# Editing an antibody against the phage tail tube protein GTA-gp10

The target is GTA-gp10, a phage tail tube protein, and the sequence used here may cover just one domain. Its site combines helical surfaces, neighbouring loops and the end of the chain. The binder is an antibody Fv.

Target sequence: MVNRHRGEICAMLDGREWTLCLTLGALAELEASFGAEDLAVLLRRFSASPLSAGDIIKIVAAGLRGGGNEIAASEVAQMRTEGGVTGFARIVSELLSATFGESKSQLPAVNN

Starting design: VH: EVTLKESGPALVKPTQTLTLTCTFSGFSLSTSSVDIGWIRQPPGKALEWLANIFDEELKMYNPSLKNRLTISKDTSKNQVVLTMTNMDPVDTATYYCARVREWYFDVWGQGTMVTVSS VL: DIQMTQSPSSLSASVGDRVTITCLASEDIDDYLAWYQQKPGKAPKLLIYAASSLQSGVPSRFSGSGSGTDYTLTISSLQPEDFATYYCQQSARYPWTFGGGTKVEIK

The two are predicted to dock like this:
Amino acid sequence: MVNRHRGEICAMLDGREWTLCLTLGALAELEASFGAEDLAVLLRRFSASPLSAGDIIKIVAAGLRGGGNEIAASEVAQMRTEGGVTGFARIVSELLSATFGESKSQLPAVNN
Amino acid sequence: EVTLKESGPALVKPTQTLTLTCTFSGFSLSTSSVDIGWIRQPPGKALEWLANIFDEELKMYNPSLKNRLTISKDTSKNQVVLTMTNMDPVDTATYYCARVREWYFDVWGQGTMVTVSS
Amino acid sequence: DIQMTQSPSSLSASVGDRVTITCLASEDIDDYLAWYQQKPGKAPKLLIYAASSLQSGVPSRFSGSGSGTDYTLTISSLQPEDFATYYCQQSARYPWTFGGGTKVEIK
């Protein structure tokens, strides 16, 4: 059972249910991976431009690890989402909303 | 507008290492990463996926060629480099780089023909 | 590896004809399917992504359909510029794989 008030979300990946959470540790992983000096820089990166497929994979992988799963980004790259190709973008949007609080103008978009 | 261009030798001898460069433009290095894949096509045959690079710590290789391929990104030059060792005449093909958008290739380079011959 | 079987391997058609090309995946790929057009001497061009979504700038006479393992590219009224080879590609699992191609020729 996921707790949205703690920044957790539930997502279907490869036909099973996973808990994702951008914990402080997961956010630190993302700061390092994106070369961001702090959380504000990281959030601005996610808000200012559309996310690439690689960015999406890294965010989902960090969320899965924060949700208690031992999984590498390369494994996430091989997963399929519920609802097909667009499901990853939806998962990232939900995860960022749960973590940083809701604002539609701040949610990431896939560059298309 | 994003554009991609492959460069490298047109002729390689068997056993040599092929190095191909994909140069991309129409991006700011400071605003987004560019996800690049490599695909080849032997004359008159179907396309074959070789590798994707999302960053230096996230790369995917075709397992049938894994021990022969190395892919890297040089953001200072807007380049992705593919190296393929131990070339053989069966590797004769047109080599393409392409931008990965989500799970498909939305922008392709023009391709570069590589012939492997003694 | 997921095998993609395209049929037919070639076909002859006239301008104005309705053309249908099929692609069969060896396992369920859940709409992780793209269609590309390739003209001689040129790079492939993305037509359809996510099985049925039309890429920006592609004419509406192109459409994609299907689900699971069975996918179809349809050209509703063939134009002179549509004579090319068409490839399907799955991205559900690595390695990403392409179909063998369908060459559409002028009759």

Binder residues carry HC for the heavy chain or LC for the light chain, and residues without either belong to the target. Numbering runs sequentially along each chain. Nothing here is measured: every structure and every effect on binding is a prediction. Each mutant is built from, and compared with, the best design so far, called the parent sequence.

## LC Tyr32→Val

Problem: LC Tyr32, in CDR-L1, hydrogen-bonds to Thr81 and Gly84 and rests against Gly84 and Val85. Would valine be expected to raise or lower binding?

Solution: Lower it, most likely, so the parent sequence stays. The mutant cannot be placed reliably on the target. Valine has no hydroxyl and may be too short to reach this loop.

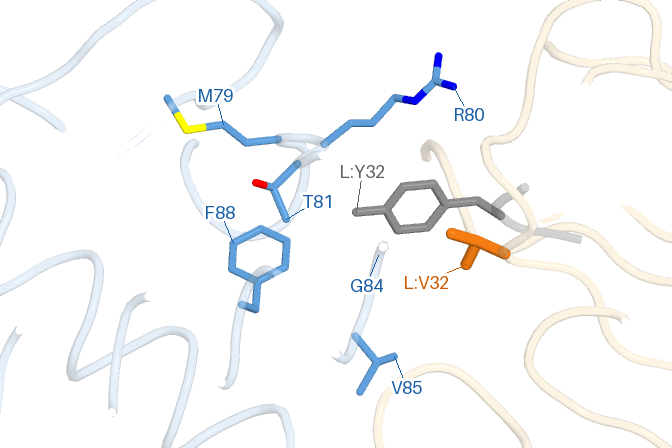
LC Tyr32→Val beside Thr81, Gly84 and Val85, with the old side chain gray, the new one orange and target residues blue. In every panel, a dashed line is a polar contact in that particular model; the text counts only contacts that most of the models share.

## HC Glu102→Leu + HC Trp103→Ile + LC Asp30→Gln

Problem: In CDR-H3, HC Glu102 touches Val110, and HC Trp103 lies against Val85 and Phe88. LC Asp30 only grazes the loop around Arg80. Is this mutant worth synthesizing for tighter binding?

Solution: No, it is predicted to bind far worse, and no dependable pose emerges. Losing the large tryptophan ring is a plausible cause, but the edits cannot be separated here.

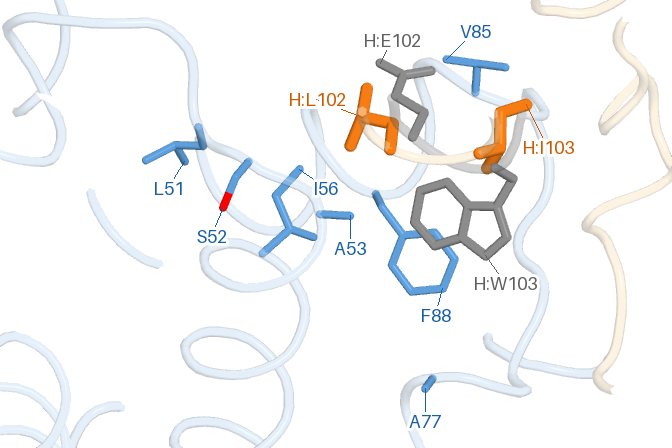
HC Glu102→Leu + HC Trp103→Ile near Ala53, Val85 and Phe88.

## HC Asp35→Glu + HC Phe54→Tyr

Problem: HC Asp35, in CDR-H1, hydrogen-bonds to Ser52 and the backbone of Ala53 and Gly54. HC Phe54, in CDR-H2, covers Ala53, Gly54 and Ile57. Is the mutant a weaker or stronger partner?

Solution: Stronger, the prediction suggests, and it becomes the parent sequence. HC Glu35 keeps those hydrogen bonds, while HC Tyr54 lies along Gly54, Asp55 and Lys58 and hydrogen-bonds to Asp55. Nearby, HC Ser33 gains a bond to Arg45, and HC Glu57 a salt bridge with Lys58. This richer polar network probably outweighs lost packing at Ser74 and Gln78, though neither edit can take sole credit.

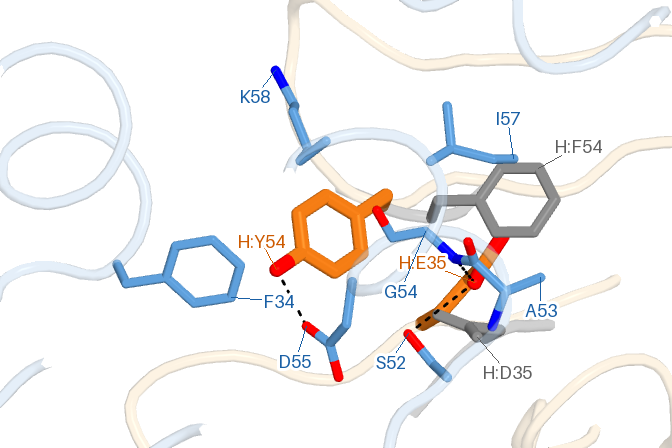
HC Asp35→Glu + HC Phe54→Tyr with Ser52, Gly54, Asp55 and Lys58.

## HC Arg101→Val

Problem: HC Arg101, in CDR-H3, now leans on Pro50. With valine there, does the binder attach better than before?

Solution: Yes, it is predicted to attach better, and the edit is carried forward. Valine touches the same proline, so the contacts alone don't explain the gain. An uncharged side chain may simply suit that nonpolar ring better.

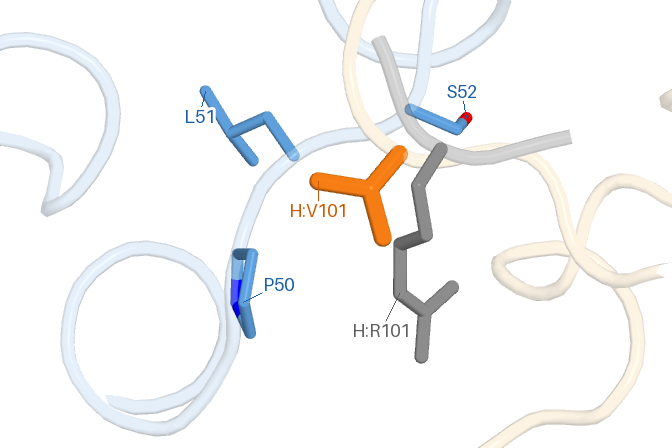
HC Arg101→Val next to Pro50, Leu51 and Ser52.

## HC Val101→Lys

Problem: HC Val101 sits against Pro50. Does a long, positively charged lysine here affect binding?

Solution: It seems to: predicted binding weakens, and valine stays. Lysine still reaches Pro50, and HC Ser33 even gains a hydrogen bond to Asp55. With arginine and lysine both trailing valine, positive charge looks unwelcome at this position.

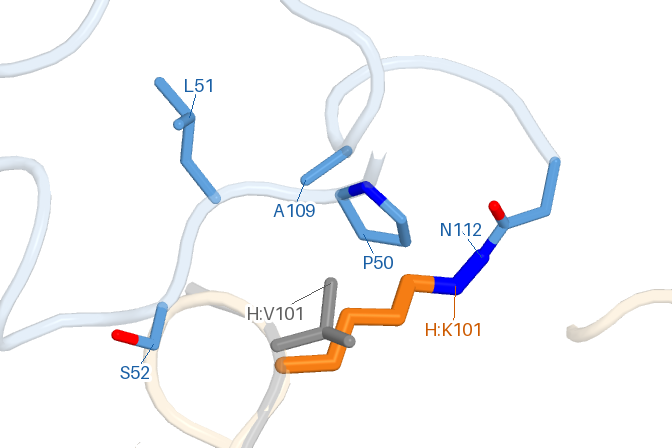
HC Val101→Lys with Pro50, Ala109 and Asn112.

## HC Val101→Lys + LC Asp30→Gln

Problem: HC Val101 contacts Pro50. LC Asp30, in CDR-L1, now forms a salt bridge with Arg80, touches Gly84 and shares a backbone hydrogen bond with Val85. Is this pair good or bad for binding?

Solution: Bad, as modelled. LC Gln30 trades the salt bridge for a bond to the Thr81 backbone, and HC Glu35 loses its bonds to Ser52 and Ala53. Lysine is already unfavorable alone, so glutamine's share is unclear.

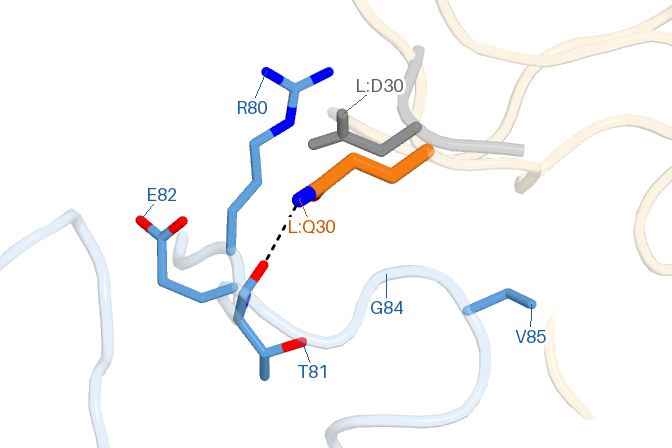
LC Asp30→Gln beside Arg80, Thr81, Gly84 and Val85.

## HC Glu102→Leu + LC Asp30→Gln

Problem: HC Glu102 pairs its backbone with those of Leu51 and Ala53 and touches Val110, while LC Asp30 holds Arg80. Would these edits be expected to raise or lower binding?

Solution: Lower it, most likely. HC Leu102 reaches Val85 but loses the Leu51 bond, and LC Gln30 only brushes its loop. The lost salt bridge and backbone bonds may cost more than the new packing returns.

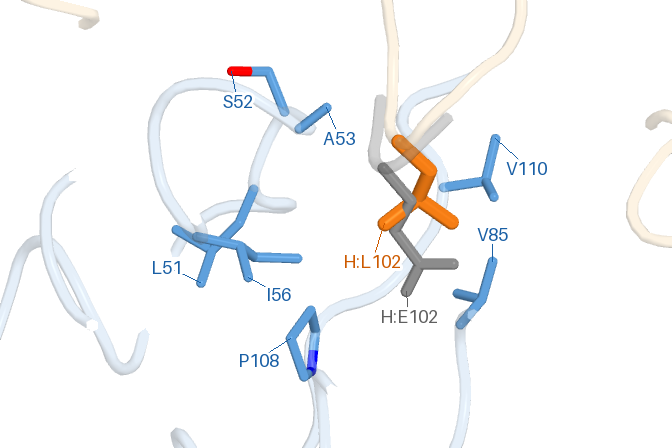
HC Glu102→Leu among Leu51, Ala53, Val85 and Val110.

## HC Trp103→Ile + LC Asp30→Gln

Problem: HC Trp103 nestles against Ala53, Ile56 and Phe88, and LC Asp30 pairs with Arg80. Is this mutant worth making if the goal is tighter binding?

Solution: No, its computed binding is far worse, with no trustworthy placement. Other pairs containing LC Asp30→Gln lose less, which casts suspicion on the tryptophan edit. Isoleucine probably cannot cover the same broad hydrophobic patch.

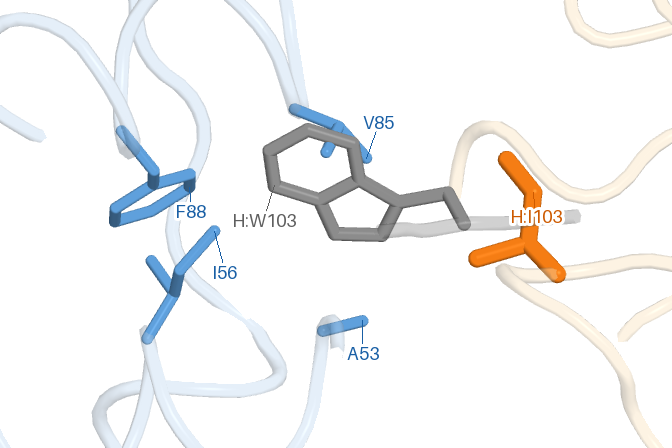
HC Trp103→Ile facing Ala53, Ile56, Val85 and Phe88.

## HC Glu35→Leu + HC Tyr54→Asp + LC Tyr32→Phe

Problem: HC Glu35 hydrogen-bonds to Ser52, Ala53 and Gly54, HC Tyr54 to Asp55, and LC Tyr32 to Gly84. Do these replacements make a weaker or stronger partner?

Solution: Much weaker, by prediction, and the pose is too uncertain to read. Leucine and phenylalanine side chains cannot make those bonds, and HC Asp54 would bring an acid close to the target's Asp55. Any of these could contribute.

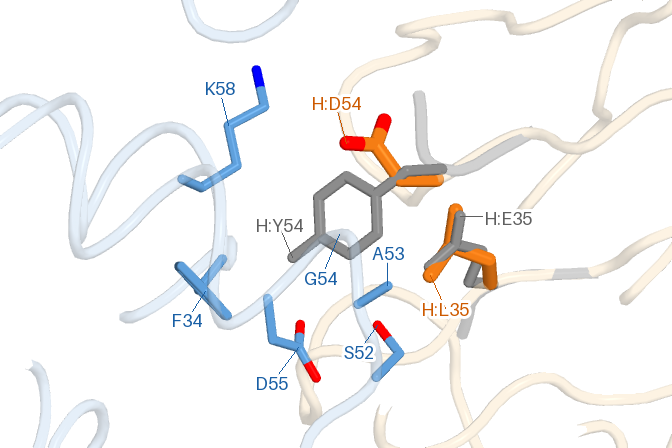
HC Glu35→Leu + HC Tyr54→Asp, laid onto the parent sequence's pose near Ser52, Gly54, Asp55 and Lys58.

## HC Glu35→Leu + LC Asp30→Ser + LC Arg93→Ser

Problem: HC Glu35 bonds to the stretch from Ser52 to Gly54, and LC Asp30 to Arg80. LC Arg93, in CDR-L3, bonds to the Gln78 backbone and lies against the like-charged Arg80. After these edits, does the binder attach better?

Solution: No, it is expected to attach far less well, and it finds no convincing pose. Removing acids from both chains probably strips away polar anchors on separate parts of the site.

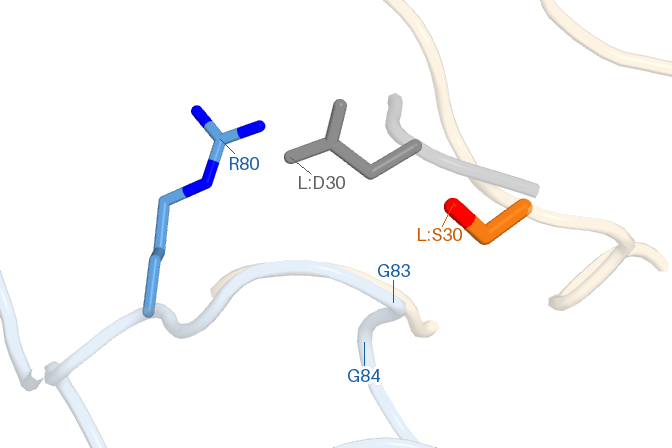
LC Asp30→Ser near Arg80, Gly83 and Gly84.

## HC Tyr54→Leu + LC Asp30→Ile + LC Ala50→Met

Problem: HC Tyr54 bonds to Asp55, LC Asp30 pairs with Arg80, and LC Ala50, in CDR-L2, touches Val85. Do these hydrophobic replacements affect binding?

Solution: They seem to: modelled binding weakens sharply. The binder shifts, HC Leu54 and LC Ile30 hardly meet the target, and HC Glu35 loses its hydrogen bonds. New packing, including LC Met50 against Gly84, apparently cannot replace the polar contacts that help position the antibody.

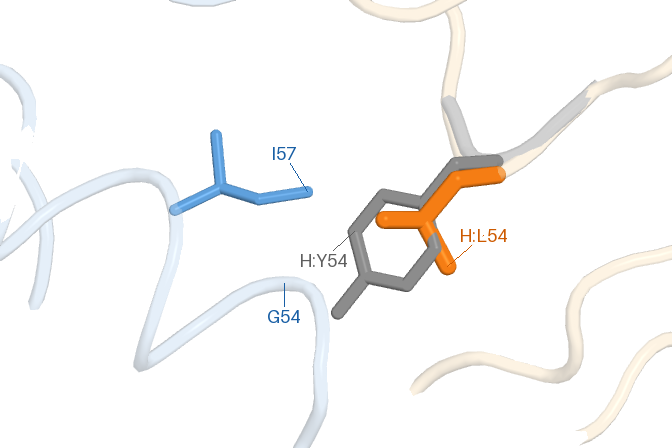
HC Tyr54→Leu by Gly54 and Ile57, with the old binder laid onto the new pose.

## HC Val101→Lys + LC Asp30→Ile

Problem: HC Val101 rests on Pro50, and LC Asp30 engages Arg80, Gly84 and Val85. Are these edits good or bad for binding?

Solution: Very bad, the prediction says. LC Ile30 lies against Arg80, Gly83 and Gly84 but offers no charge. LC Glu27 picks up a salt bridge with Arg80, while HC Glu35 lets go of Ser52 and Ala53. The drop exceeds that for lysine alone, suggesting that isoleucine adds its own cost.

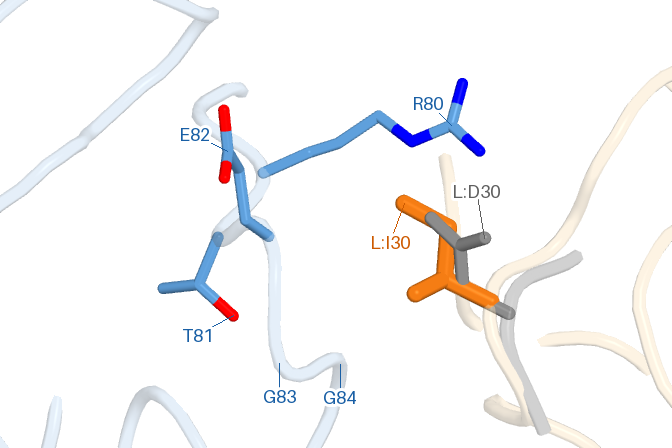
LC Asp30→Ile against Arg80, Gly83 and Gly84.

## HC Glu35→Asn

Problem: HC Glu35 hydrogen-bonds to Ser52 and to the backbone of Ala53 and Gly54, where a target helix begins. Should we expect asparagine to raise or lower binding?

Solution: Lower it, most likely, and by a lot. No reliable pose remains after this single edit. The start of a helix exposes backbone NH groups that favor a negative charge, which aspartate and glutamate supply and asparagine does not. That probably explains the loss.

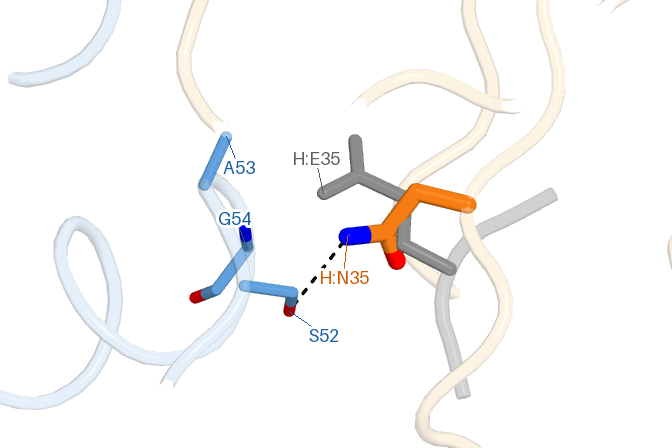
HC Glu35→Asn at Ser52, Ala53 and Gly54.

## HC Ser33→Thr

Problem: HC Ser33, in CDR-H1, bonds to Arg45 through both backbone and side chain. Is the threonine mutant worth synthesizing?

Solution: Probably not; predicted binding looks unchanged, so serine stays. HC Thr33 keeps the backbone bond to Arg45, while its hydroxyl bonds to the backbone of the target's own Ser33. It looks like an even trade.

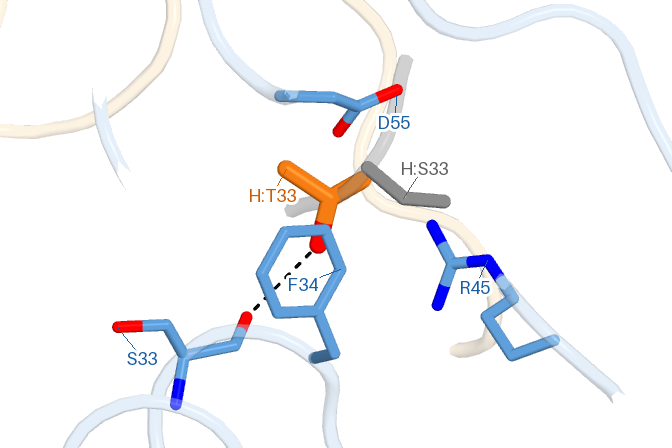
HC Ser33→Thr with the target's Ser33, Phe34, Arg45 and Asp55.

## LC Asp31→Gly

Problem: LC Asp31, in CDR-L1, touches Val85. Is the glycine mutant a weaker or stronger partner?

Solution: Apparently neither, as computed, and the edit is not kept. Glycine scarcely reaches Val85, but an acid resting on a nonpolar side chain probably contributes little anyway.

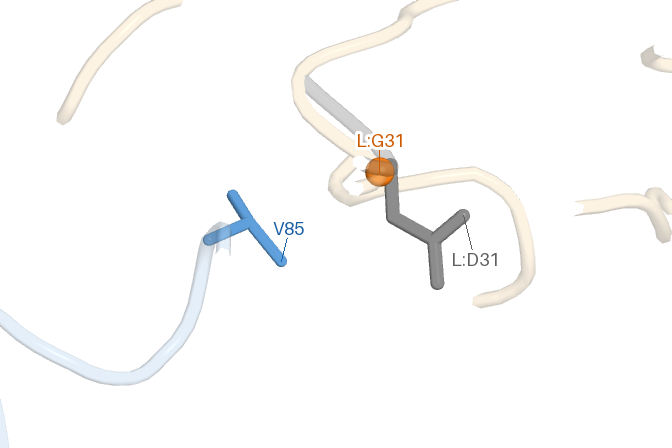
LC Asp31→Gly beside Val85.

## LC Ala92→Gly + LC Arg93→Ser

Problem: LC Ala92 skims Arg80, while LC Arg93 sits against it and bonds to the Gln78 backbone. With smaller residues at both positions, does the binder attach better?

Solution: No, it is predicted to attach about as before, and the parent sequence stands. Both new residues hydrogen-bond to Arg80, and the like-charge pairing disappears. Losing the Gln78 bond and the bond from LC Tyr32 to Gly84 may cancel those gains.

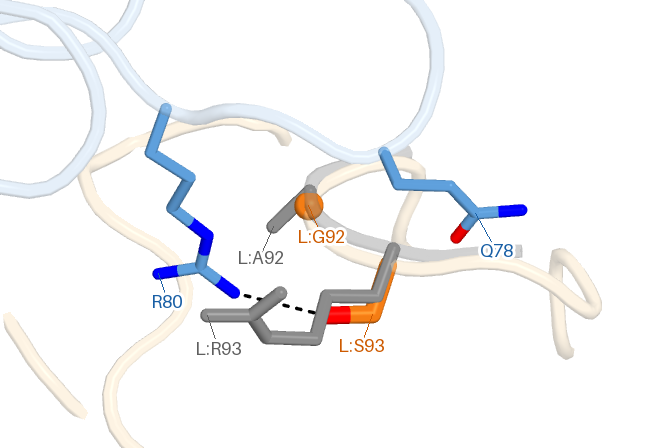
LC Ala92→Gly + LC Arg93→Ser near Gln78 and Arg80.

## HC Glu102→Leu + LC Asp28→Glu + LC Tyr32→Met

Problem: HC Glu102 touches Val110 and makes backbone bonds with Leu51 and Ala53. The LC Asp28 backbone bonds to Arg80, and LC Tyr32 bonds to Gly84 while covering it and Val85. Do these edits affect binding?

Solution: They seem to: predicted binding improves, giving a new parent sequence. HC Leu102 and LC Glu28 keep the backbone bonds, and LC Met32 still covers Gly84 and Val85. HC Leu102, HC Trp103 and HC Tyr104 all gain contact with Val85. This hydrophobic cluster plausibly outweighs some lost hydrogen bonds, though no edit is isolated, and the same leucine appears in earlier mutants that fare worse.

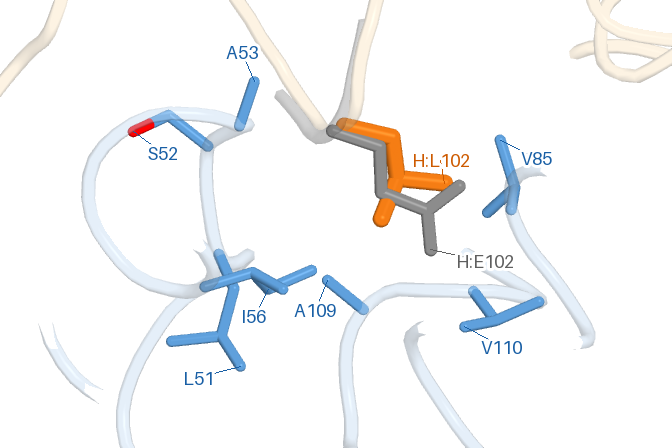
HC Glu102→Leu with Leu51, Ala53, Ile56 and Val85.

## HC Val101→Trp

Problem: HC Val101 still sits on Pro50. Is a bulky tryptophan good or bad for binding?

Solution: Neither good nor bad, by prediction, so valine remains. Tryptophan keeps Pro50 and also reaches Asn111 and Asn112. There seems to be room for bulk, but touching a possibly mobile chain end may add little.

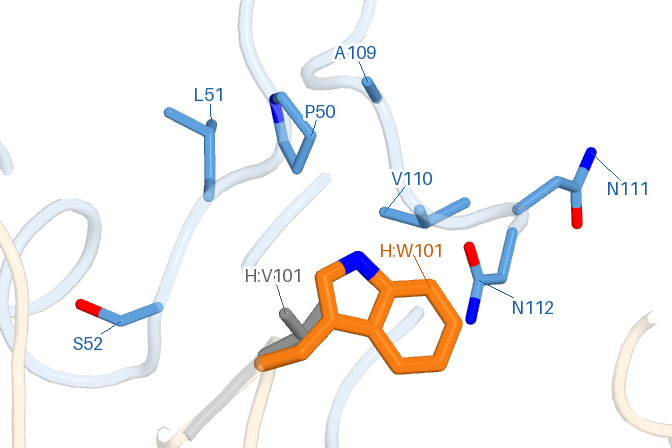
HC Val101→Trp near Pro50, Asn111 and Asn112.

## The final design

The best design carries HC Asp35→Glu + HC Phe54→Tyr + HC Arg101→Val + HC Glu102→Leu + LC Asp28→Glu + LC Tyr32→Met. It is predicted to bind far better than the starting design, and its interface is modelled with confidence.

Final sequence: VH: EVTLKESGPALVKPTQTLTLTCTFSGFSLSTSSVEIGWIRQPPGKALEWLANIYDEELKMYNPSLKNRLTISKDTSKNQVVLTMTNMDPVDTATYYCARVVLWYFDVWGQGTMVTVSS VL: DIQMTQSPSSLSASVGDRVTITCLASEEIDDMLAWYQQKPGKAPKLLIYAASSLQSGVPSRFSGSGSGTDYTLTISSLQPEDFATYYCQQSARYPWTFGGGTKVEIK

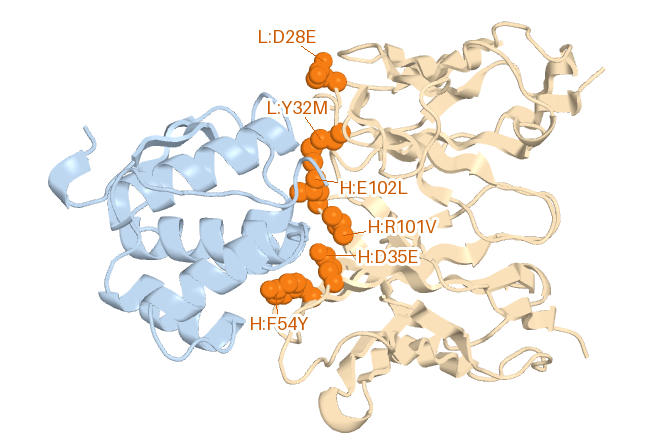
The final complex, with the target pale blue, the binder pale orange and side chains that differ from the start as orange spheres.

## What this target wants from a binder

The predictions favor polar anchors around a hydrophobic centre. The clearest anchor is an acid at HC 35, facing the helix start from Ser52 to Gly54. Glutamate there does well together with tyrosine at HC 54, which bonds to Asp55, while HC Asp55 and HC Glu57 pair with Lys58. Aspartate at LC 30 suits Arg80, although that evidence comes from combined edits.

In the centre, the predictions favor tryptophan at HC 103 against Ala53, Ile56, Val85 and Phe88. Leucine at HC 102 and methionine at LC 32 help enclose Val85 in the best combination. HC 101 does best uncharged, with valine and tryptophan about equal.

The things to avoid are a neutral residue at HC 35, positive charge at HC 101 and a short side chain such as valine at LC 32. Mutants that shrink HC Trp103, remove the ring at HC 54 or replace LC Asp30 are also all predicted to bind worse. The edits tried at HC 33, LC 31, LC 92 and LC 93 make little predicted difference.